# Nanobody variants against uroporphyrinogen-III C-methyltransferase

Target sequence: MAEIRIKRVYETPTENDGFRVLVDRLWPRGISKEHAALADWWKDIAPSPELRKWFGHKAENFAEFTEKYRTELSTGSAAPAHMKTAAEHLAKGENVTLLYGAKDPKLNQAVVLRDWMNGMMDK

Starting nanobody: QVQLQESGGGLVQAGGSLRLSCAASGRTDSISRMGWYRQAPGKEREFVATISSDGRIAYADSVKGRFTISRDNAKNTVYLQMNSLKPEDTAVYYCAALIFEEEPSGIFFRARLYWGQGTQVTVSS

Computed backbone of the complex, before any changes:
């Protein structure tokens, strides 16, 4: 079954990535659009600038960051359209890969977003 | 709620054809996409074909050129015409419908796949 995956944007694209979408608000440094090979850029689903700055990628802040980001996803207007797009690709047997620039593979917004999106599916 | 009923499965010799049907009932106006998946013994369920409410079609590579999906909007029914069948096509075929259901808040949608009970297709050599 197709699934939602996360992947660092600097890693080499593969065919199994399926629908490749960047979920950073700012363009990641040191990568061209050609090398990123994006299908789309969902900058408006990323954490607010204020939340990102507060988080600062500090491990001690990640639990609270997770709660705050989930609140932004659930109360904001950006997520519903992107959820529908993801579900359409999954229903066609195509993976959806959320791309992020952060170097920590566990303490980043894409982990939170994937888990949130999965919770909104297969009810 | 949506209910899905498959029909048309059976036993057929290699090279033969079958036509599967899937009738949807219930709240069918919110169906975004309907399609077919299949599951062979000991394998994971795999995508076969889908058609969206506005007629966009996708096929798995393994069935392109042999299978054709179509829709009768008046009957809320999707068909899978399977030609040039091979023993490898032997599986239980499941109808699926993608539905976006609004949360009570009215802001968000949940994406939900509804599944039929499945219909067996067996292709003998």
């Amino acid at each position: 079954m197709a699934e939602i995956r996360i992947k660092r944007v600097y890693e080499t694209p593969t065919e199994n990535d399926g629908f490749r979408v960047l979920v950073d608000r700012l363009w990641p440094r040191g990568i061209s659009k050609e090398h990123a090979a994006l299908a789309d850029w969902w900058k408006d689903i990323a954490p607010s600038p204020e939340l990102r700055k507060w988080f600062g990628h500090k491990a001690e802040n990640f639990a609270e960051f997770t709660e705050k980001y989930r609140t932004e996803l659930s109360t904001g207007s950006a997520a519903p359209a992107h959820m529908k797009t993801a579900a359409e690709h999954l229903a066609k047997g195509e993976n959806v890969t959320l791309l992020y620039g952060a170097k920590d593979p566990k303490l980043n917004q894409a982990v939170v977003l994937r888990d949130w999106m999965n919770g909104m599916m297969d009810k | 709620q949506v209910q899905l009923q498959e029909s048309g499965g059976g036993l057929v010799q290699a090279g033969g054809s079958l036509r599967l049907s899937c009738a949807a009932s219930g709240r069918t106006d919110s169906i975004s996409r309907m399609g077919w998946y299949r599951q062979a013994p000991g394998k994971e369920r795999e995508f076969v074909a889908t058609i969206s409410s506005d007629g966009r079609i996708a096929y798995a590579d393994s069935v392109k050129g042999r299978f054709t999906i179509s829709r009768d909007n008046a009957k809320n029914t999707v068909y899978l015409q399977m030609n040039s069948l091979k023993p490898e096509d032997t599986a239980v075929y499941y109808c699926a419908a993608l539905i976006f259901e609004e949360e009570p808040s009215g802001i968000f949608f949940r994406a939900r796949l509804y599944w039929g009970q499945g219909t067996q297709v067996t292709v003998s050599s």

The site on this bacterial enzyme comprised a helical face from Pro80 to Lys92, a patch around Ser74, the C-terminal stretch from Gly119 to Lys123, and Met1. In the starting nanobody, CDR3 lay against the helix and the C-terminal stretch, while Ser32 and Arg33 of CDR1 engaged target Glu88. Framework residues met target Met1 and Ala91 to Gly93.

All structures, and all judgments of whether binding rose, fell or held, were computed rather than measured. Each variant was made from and compared with the reference, meaning the best design up to that point.

## CDR3 along the target's C-terminus

Arg110→Tyr in CDR3 is worth a look because it was predicted to impair binding severely. The arginine had hydrogen-bonded to the backbone of target Gly119 and rested against Met120. The variant could not be placed reliably on the target, so its contacts were unknown, but a rigid ring may be unable to reach the backbone as a long, flexible arginine can.

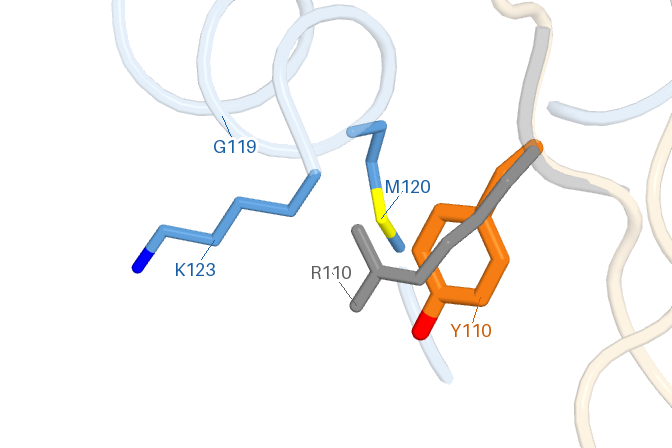
Arg110→Tyr near target Gly119, Met120 and Lys123, with the old side chain in gray, the new one in orange and target residues in blue. Throughout, dashed lines are the polar contacts of just the one model drawn; the description keeps to bonds found in a majority of the models.

For the Ala111→Val variant, the modelled interface bound worse. This CDR3 alanine had made backbone-to-backbone hydrogen bonds with target Met120 and Asp122. No dependable pose emerged with valine. Such pairing draws two chains close together, which plausibly left little room for a branched side chain.

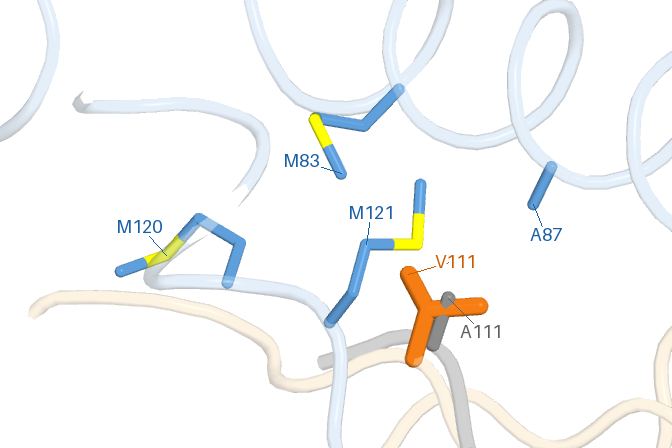
Ala111→Val with target Met83, Ala87, Met120 and Met121.

The Arg110→Trp variant, set against the reference, was a far weaker predicted binder. Its position on the target was uncertain, as with tyrosine. Tryptophan can donate a hydrogen bond, but from a bulky, uncharged ring, and it apparently could not stand in for arginine beside target Gly119 and Met120.

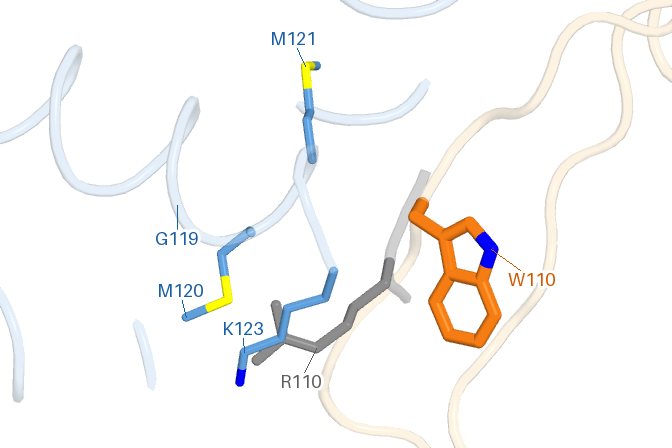
Arg110→Trp with target Gly119, Met120, Met121 and Lys123.

The Leu113→Phe variant was expected to bind much more tightly than the reference. Leucine, near the end of CDR3, had only grazed target Asp122. Phenylalanine packed against target Met1, Ala91 and Lys123, and its backbone hydrogen-bonded to that of Asp122. The broad ring probably filled space between the helix and the target's two termini, helping the backbone pairing to extend. This variant became the reference.

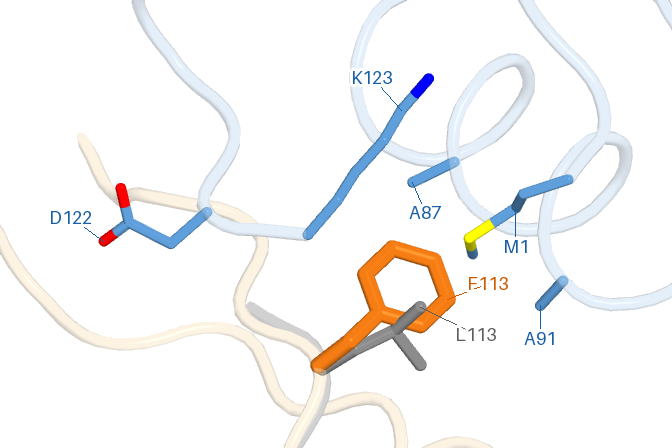
Leu113→Phe with target Met1, Ala87, Ala91, Asp122 and Lys123.

## The helical face and its borders

Phe100→Leu in CDR3 merits attention because it impaired computed binding. Phenylalanine had covered target Lys84 and Ala87, whereas leucine reached only Lys84. Elsewhere, binder Phe108 lost its contact with target Pro80, and binder Arg110 lost a salt bridge that it made to target Asp122 in the reference. The ring may therefore have both spanned a helical turn and steadied the rest of the loop.

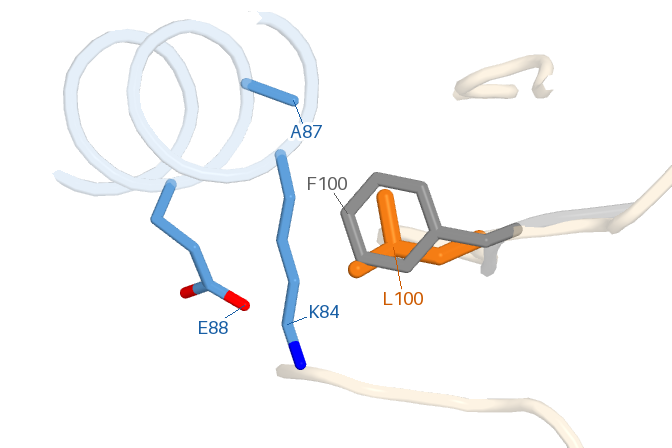
Phe100→Leu with target Lys84, Ala87 and Glu88.

With Leu98→Trp, the interface was predicted to bind far worse. Leucine, at the start of CDR3, had nestled against target Ala87, Glu88 and Ala91. The variant gave no trustworthy pose. Alanines let a partner approach a helix closely, and the much larger indole probably did not fit that space.

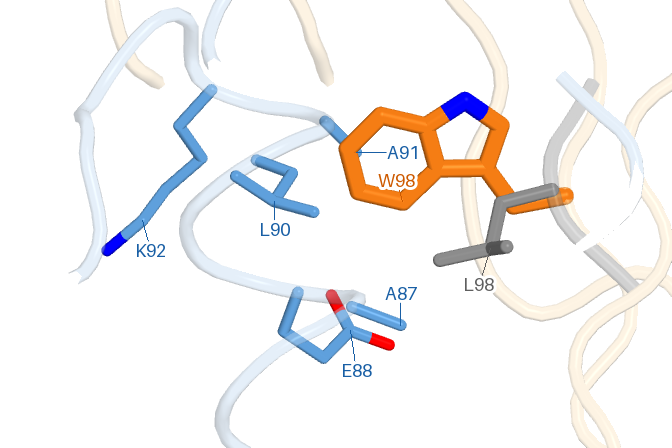
Leu98→Trp laid onto the reference's pose, with target Ala87, Glu88, Leu90, Ala91 and Lys92.

Compared with the reference, Ala111→Ser was a much weaker binder in the calculations. It could not be positioned with confidence, leaving the fate of the backbone bonds to target Met120 and Asp122 unknown. Serine is small, so bulk alone seems an unlikely cause; burying a hydroxyl among methionines may have been costly. Together with valine, it suggested a need for a side chain both small and nonpolar.

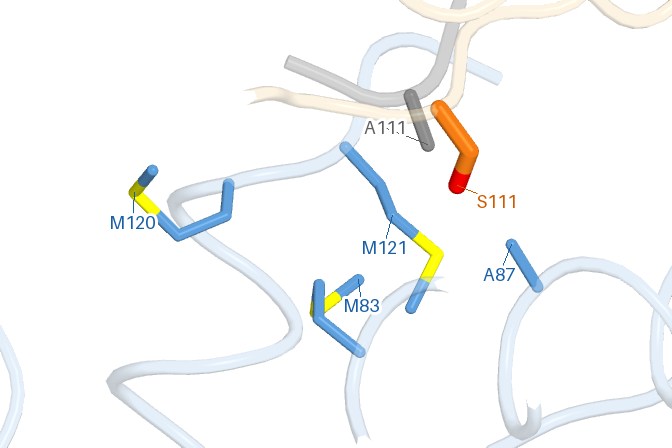
Ala111→Ser laid onto the reference's pose, with target Met83, Ala87, Met120 and Met121.

The Phe108→Asp variant was expected to bind about as well as the reference. This CDR3 ring had lain against target Ser74, Pro80 and Trp116, while aspartate made no lasting contact with the target. The contacts did not explain why losing that packing cost so little. The reference kept Phe108.

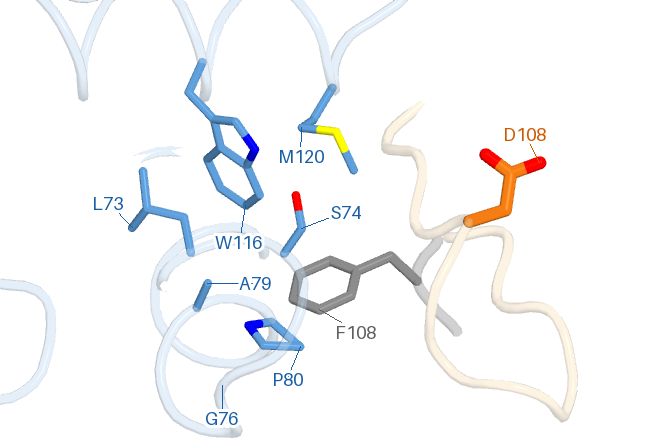
Phe108→Asp with target residues including Leu73, Ser74, Pro80 and Trp116.

Thr50→Glu in CDR2 is of interest because it sharply reduced predicted binding. Threonine had only brushed target Ala91 and Lys92, and no reliable pose was found with glutamate. Although the lysine offered a possible charge partner, a longer, charged side chain may have been crowded or cut off from water here.

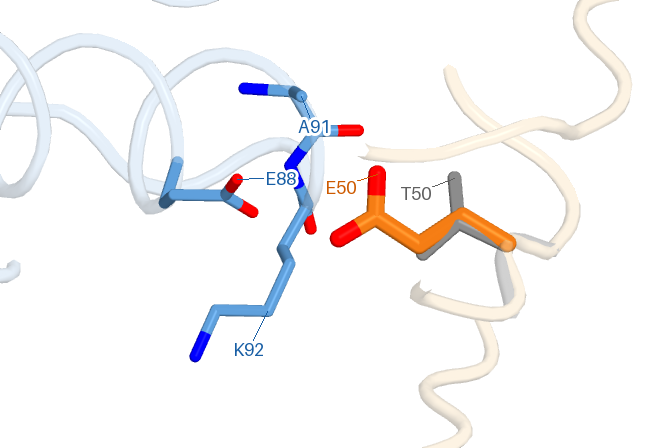
Thr50→Glu laid onto the reference's pose, with target Glu88, Ala91 and Lys92.

For Ile107→Val in CDR3, the computed interface bound about the same. Isoleucine had made glancing contact with target Ser74, and valine made similarly faint contact with Pro80. With so little packing at stake, losing a single carbon presumably mattered little. The substitution was not carried forward.

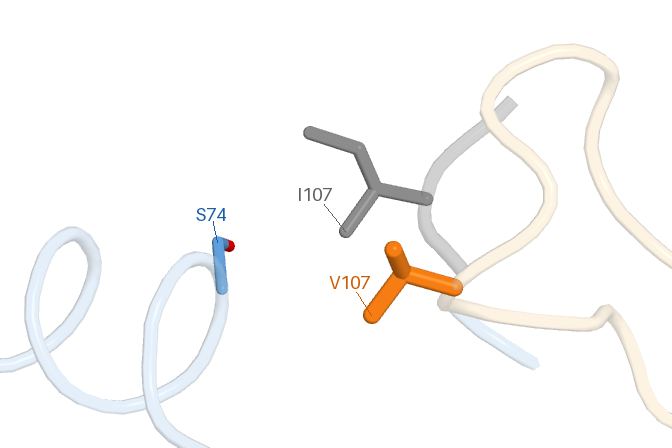
Ile107→Val with target Ser74.

The Leu98→Ile variant, set against the reference, was predicted to be a far weaker binder. Leucine's packing against target Ala87, Glu88 and Ala91 gave way to no persistent contact. Binder Ser32 and Arg33 also lost their hydrogen bond and salt bridge to target Glu88, and binder Phe100 shifted from target Lys84 to Glu88. A new salt bridge from binder Glu102 to target Lys84, and packing of binder Phe109 against target Ala87, did not compensate. Isoleucine matches leucine in size but branches nearer the backbone, so this result and the tryptophan one both pointed to a strict requirement for shape.

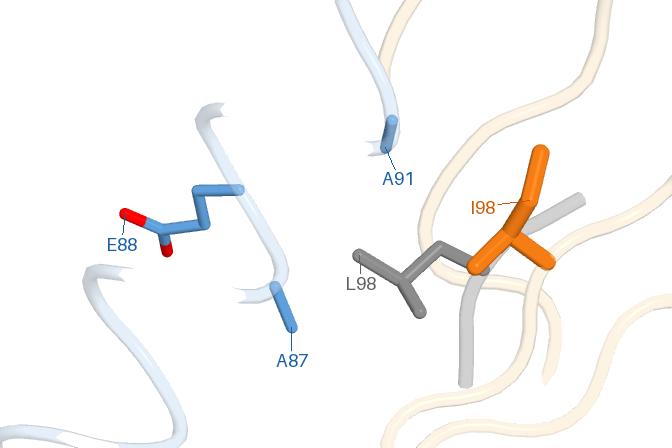
Leu98→Ile with target Ala87, Glu88 and Ala91.

## Around target Asp122, Lys84, Pro80 and Lys92

Arg110→Tyr deserves a second look because, now alongside Phe113, it again impaired predicted binding. Tyrosine kept the packing against target Met120 but lost the hydrogen bond to the Gly119 backbone and the salt bridge with Asp122. Arginine's value thus seemed to lie in its polar, charged tip, consistent with both earlier aromatic variants here.

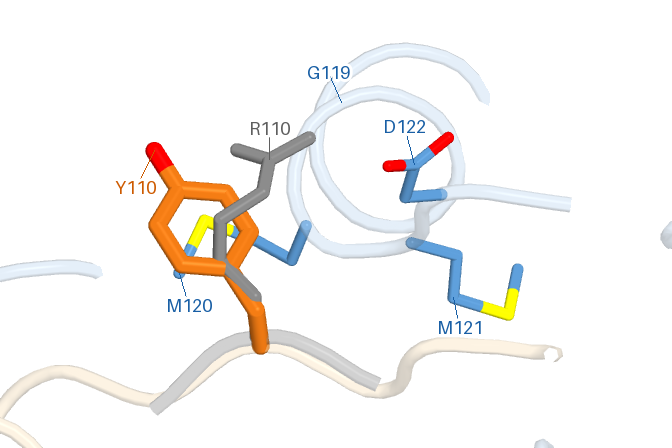
Arg110→Tyr with target Gly119, Met120, Met121 and Asp122.

For the Glu102→Tyr variant, the modelled interface bound better. This CDR3 glutamate had held no stable contact with the target, whereas tyrosine hydrogen-bonded to target Lys84. Binder Thr50 also came to rest against target Lys92. Glutamate might look the natural partner for a lysine, but the longer, stiffer tyrosine may have placed its oxygen more suitably. This variant became the reference, with Phe113 retained.

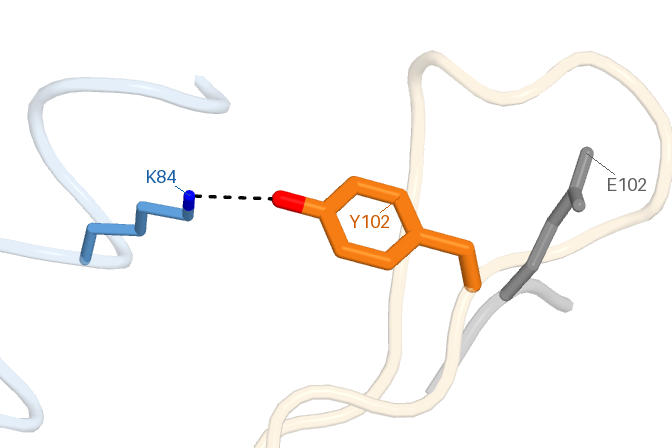
Glu102→Tyr with target Lys84.

The Phe108→Asp variant, remade with Tyr102 present, was expected to bind much less tightly than the reference. Packing against target Ser74 and Pro80 was replaced by a marginal contact with Met120, and binder Thr50 lost its packing against target Lys92. The same substitution had been tolerated earlier. Perhaps the loop depended more on the ring once Tyr102 was engaged, though the contacts did not establish this.

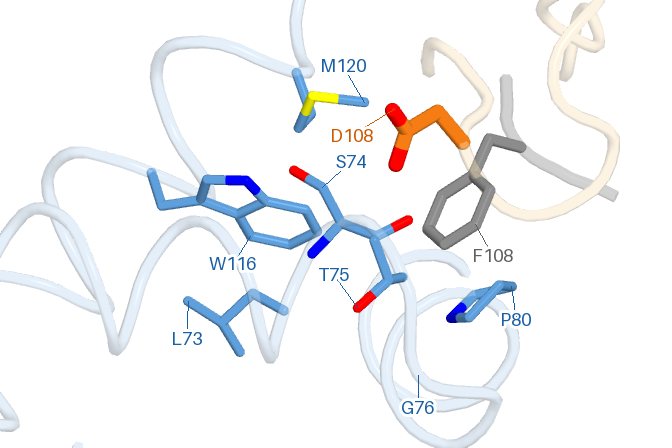
Phe108→Asp with target residues including Ser74, Pro80, Trp116 and Met120.

Ala58→Tyr in CDR2 is worth noting because it left predicted binding essentially unchanged. Alanine and tyrosine both leaned on target Lys92. The ring found no additional partner, suggesting that there was room for it but little to gain. The reference kept Ala58.

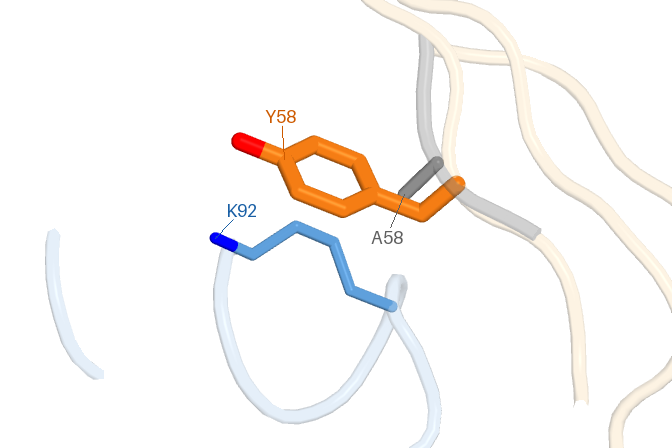
Ala58→Tyr with target Lys92.

## The interface as a whole

The best design was Glu102→Tyr + Leu113→Phe. It was predicted to bind far better than the starting nanobody, and its interface was modelled with confidence.

Its sequence: QVQLQESGGGLVQAGGSLRLSCAASGRTDSISRMGWYRQAPGKEREFVATISSDGRIAYADSVKGRFTISRDNAKNTVYLQMNSLKPEDTAVYYCAALIFEYEPSGIFFRARFYWGQGTQVTVSS

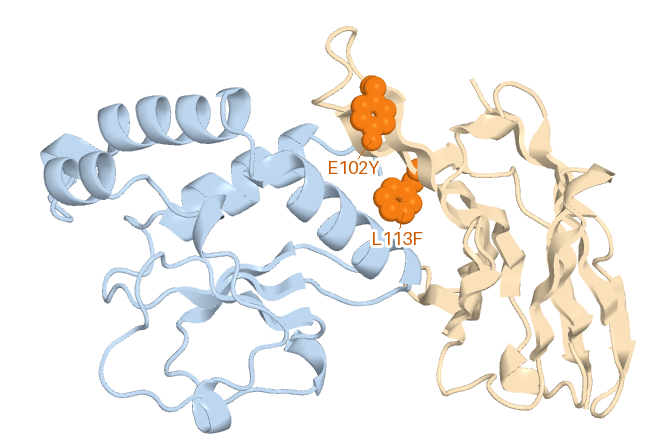
The whole complex, with the target in pale blue, the binder in pale orange and the side chains of binder Tyr102 and Phe113 as orange spheres.

Along the target's C-terminus, the predictions favored backbone pairing through binder positions 111 and 113. They preferred small, nonpolar alanine at 111, a phenylalanine at 113 to reach target Met1, Ala91 and Lys123, and arginine at 110 for target Gly119 and Asp122. On the helix, they favored leucine's shape at binder position 98, an aromatic ring at 100 and a tyrosine at 102 hydrogen-bonded to target Lys84, with Phe108 kept beside target Ser74 and Pro80.

Binder positions 107 and 58 tolerated the single substitution tried at each. The predictions argued against aromatics at 110, branched or polar side chains at 111, extra bulk or altered branching at 98, a smaller aliphatic residue at 100, glutamate at 50 and, with Tyr102 present, aspartate at 108.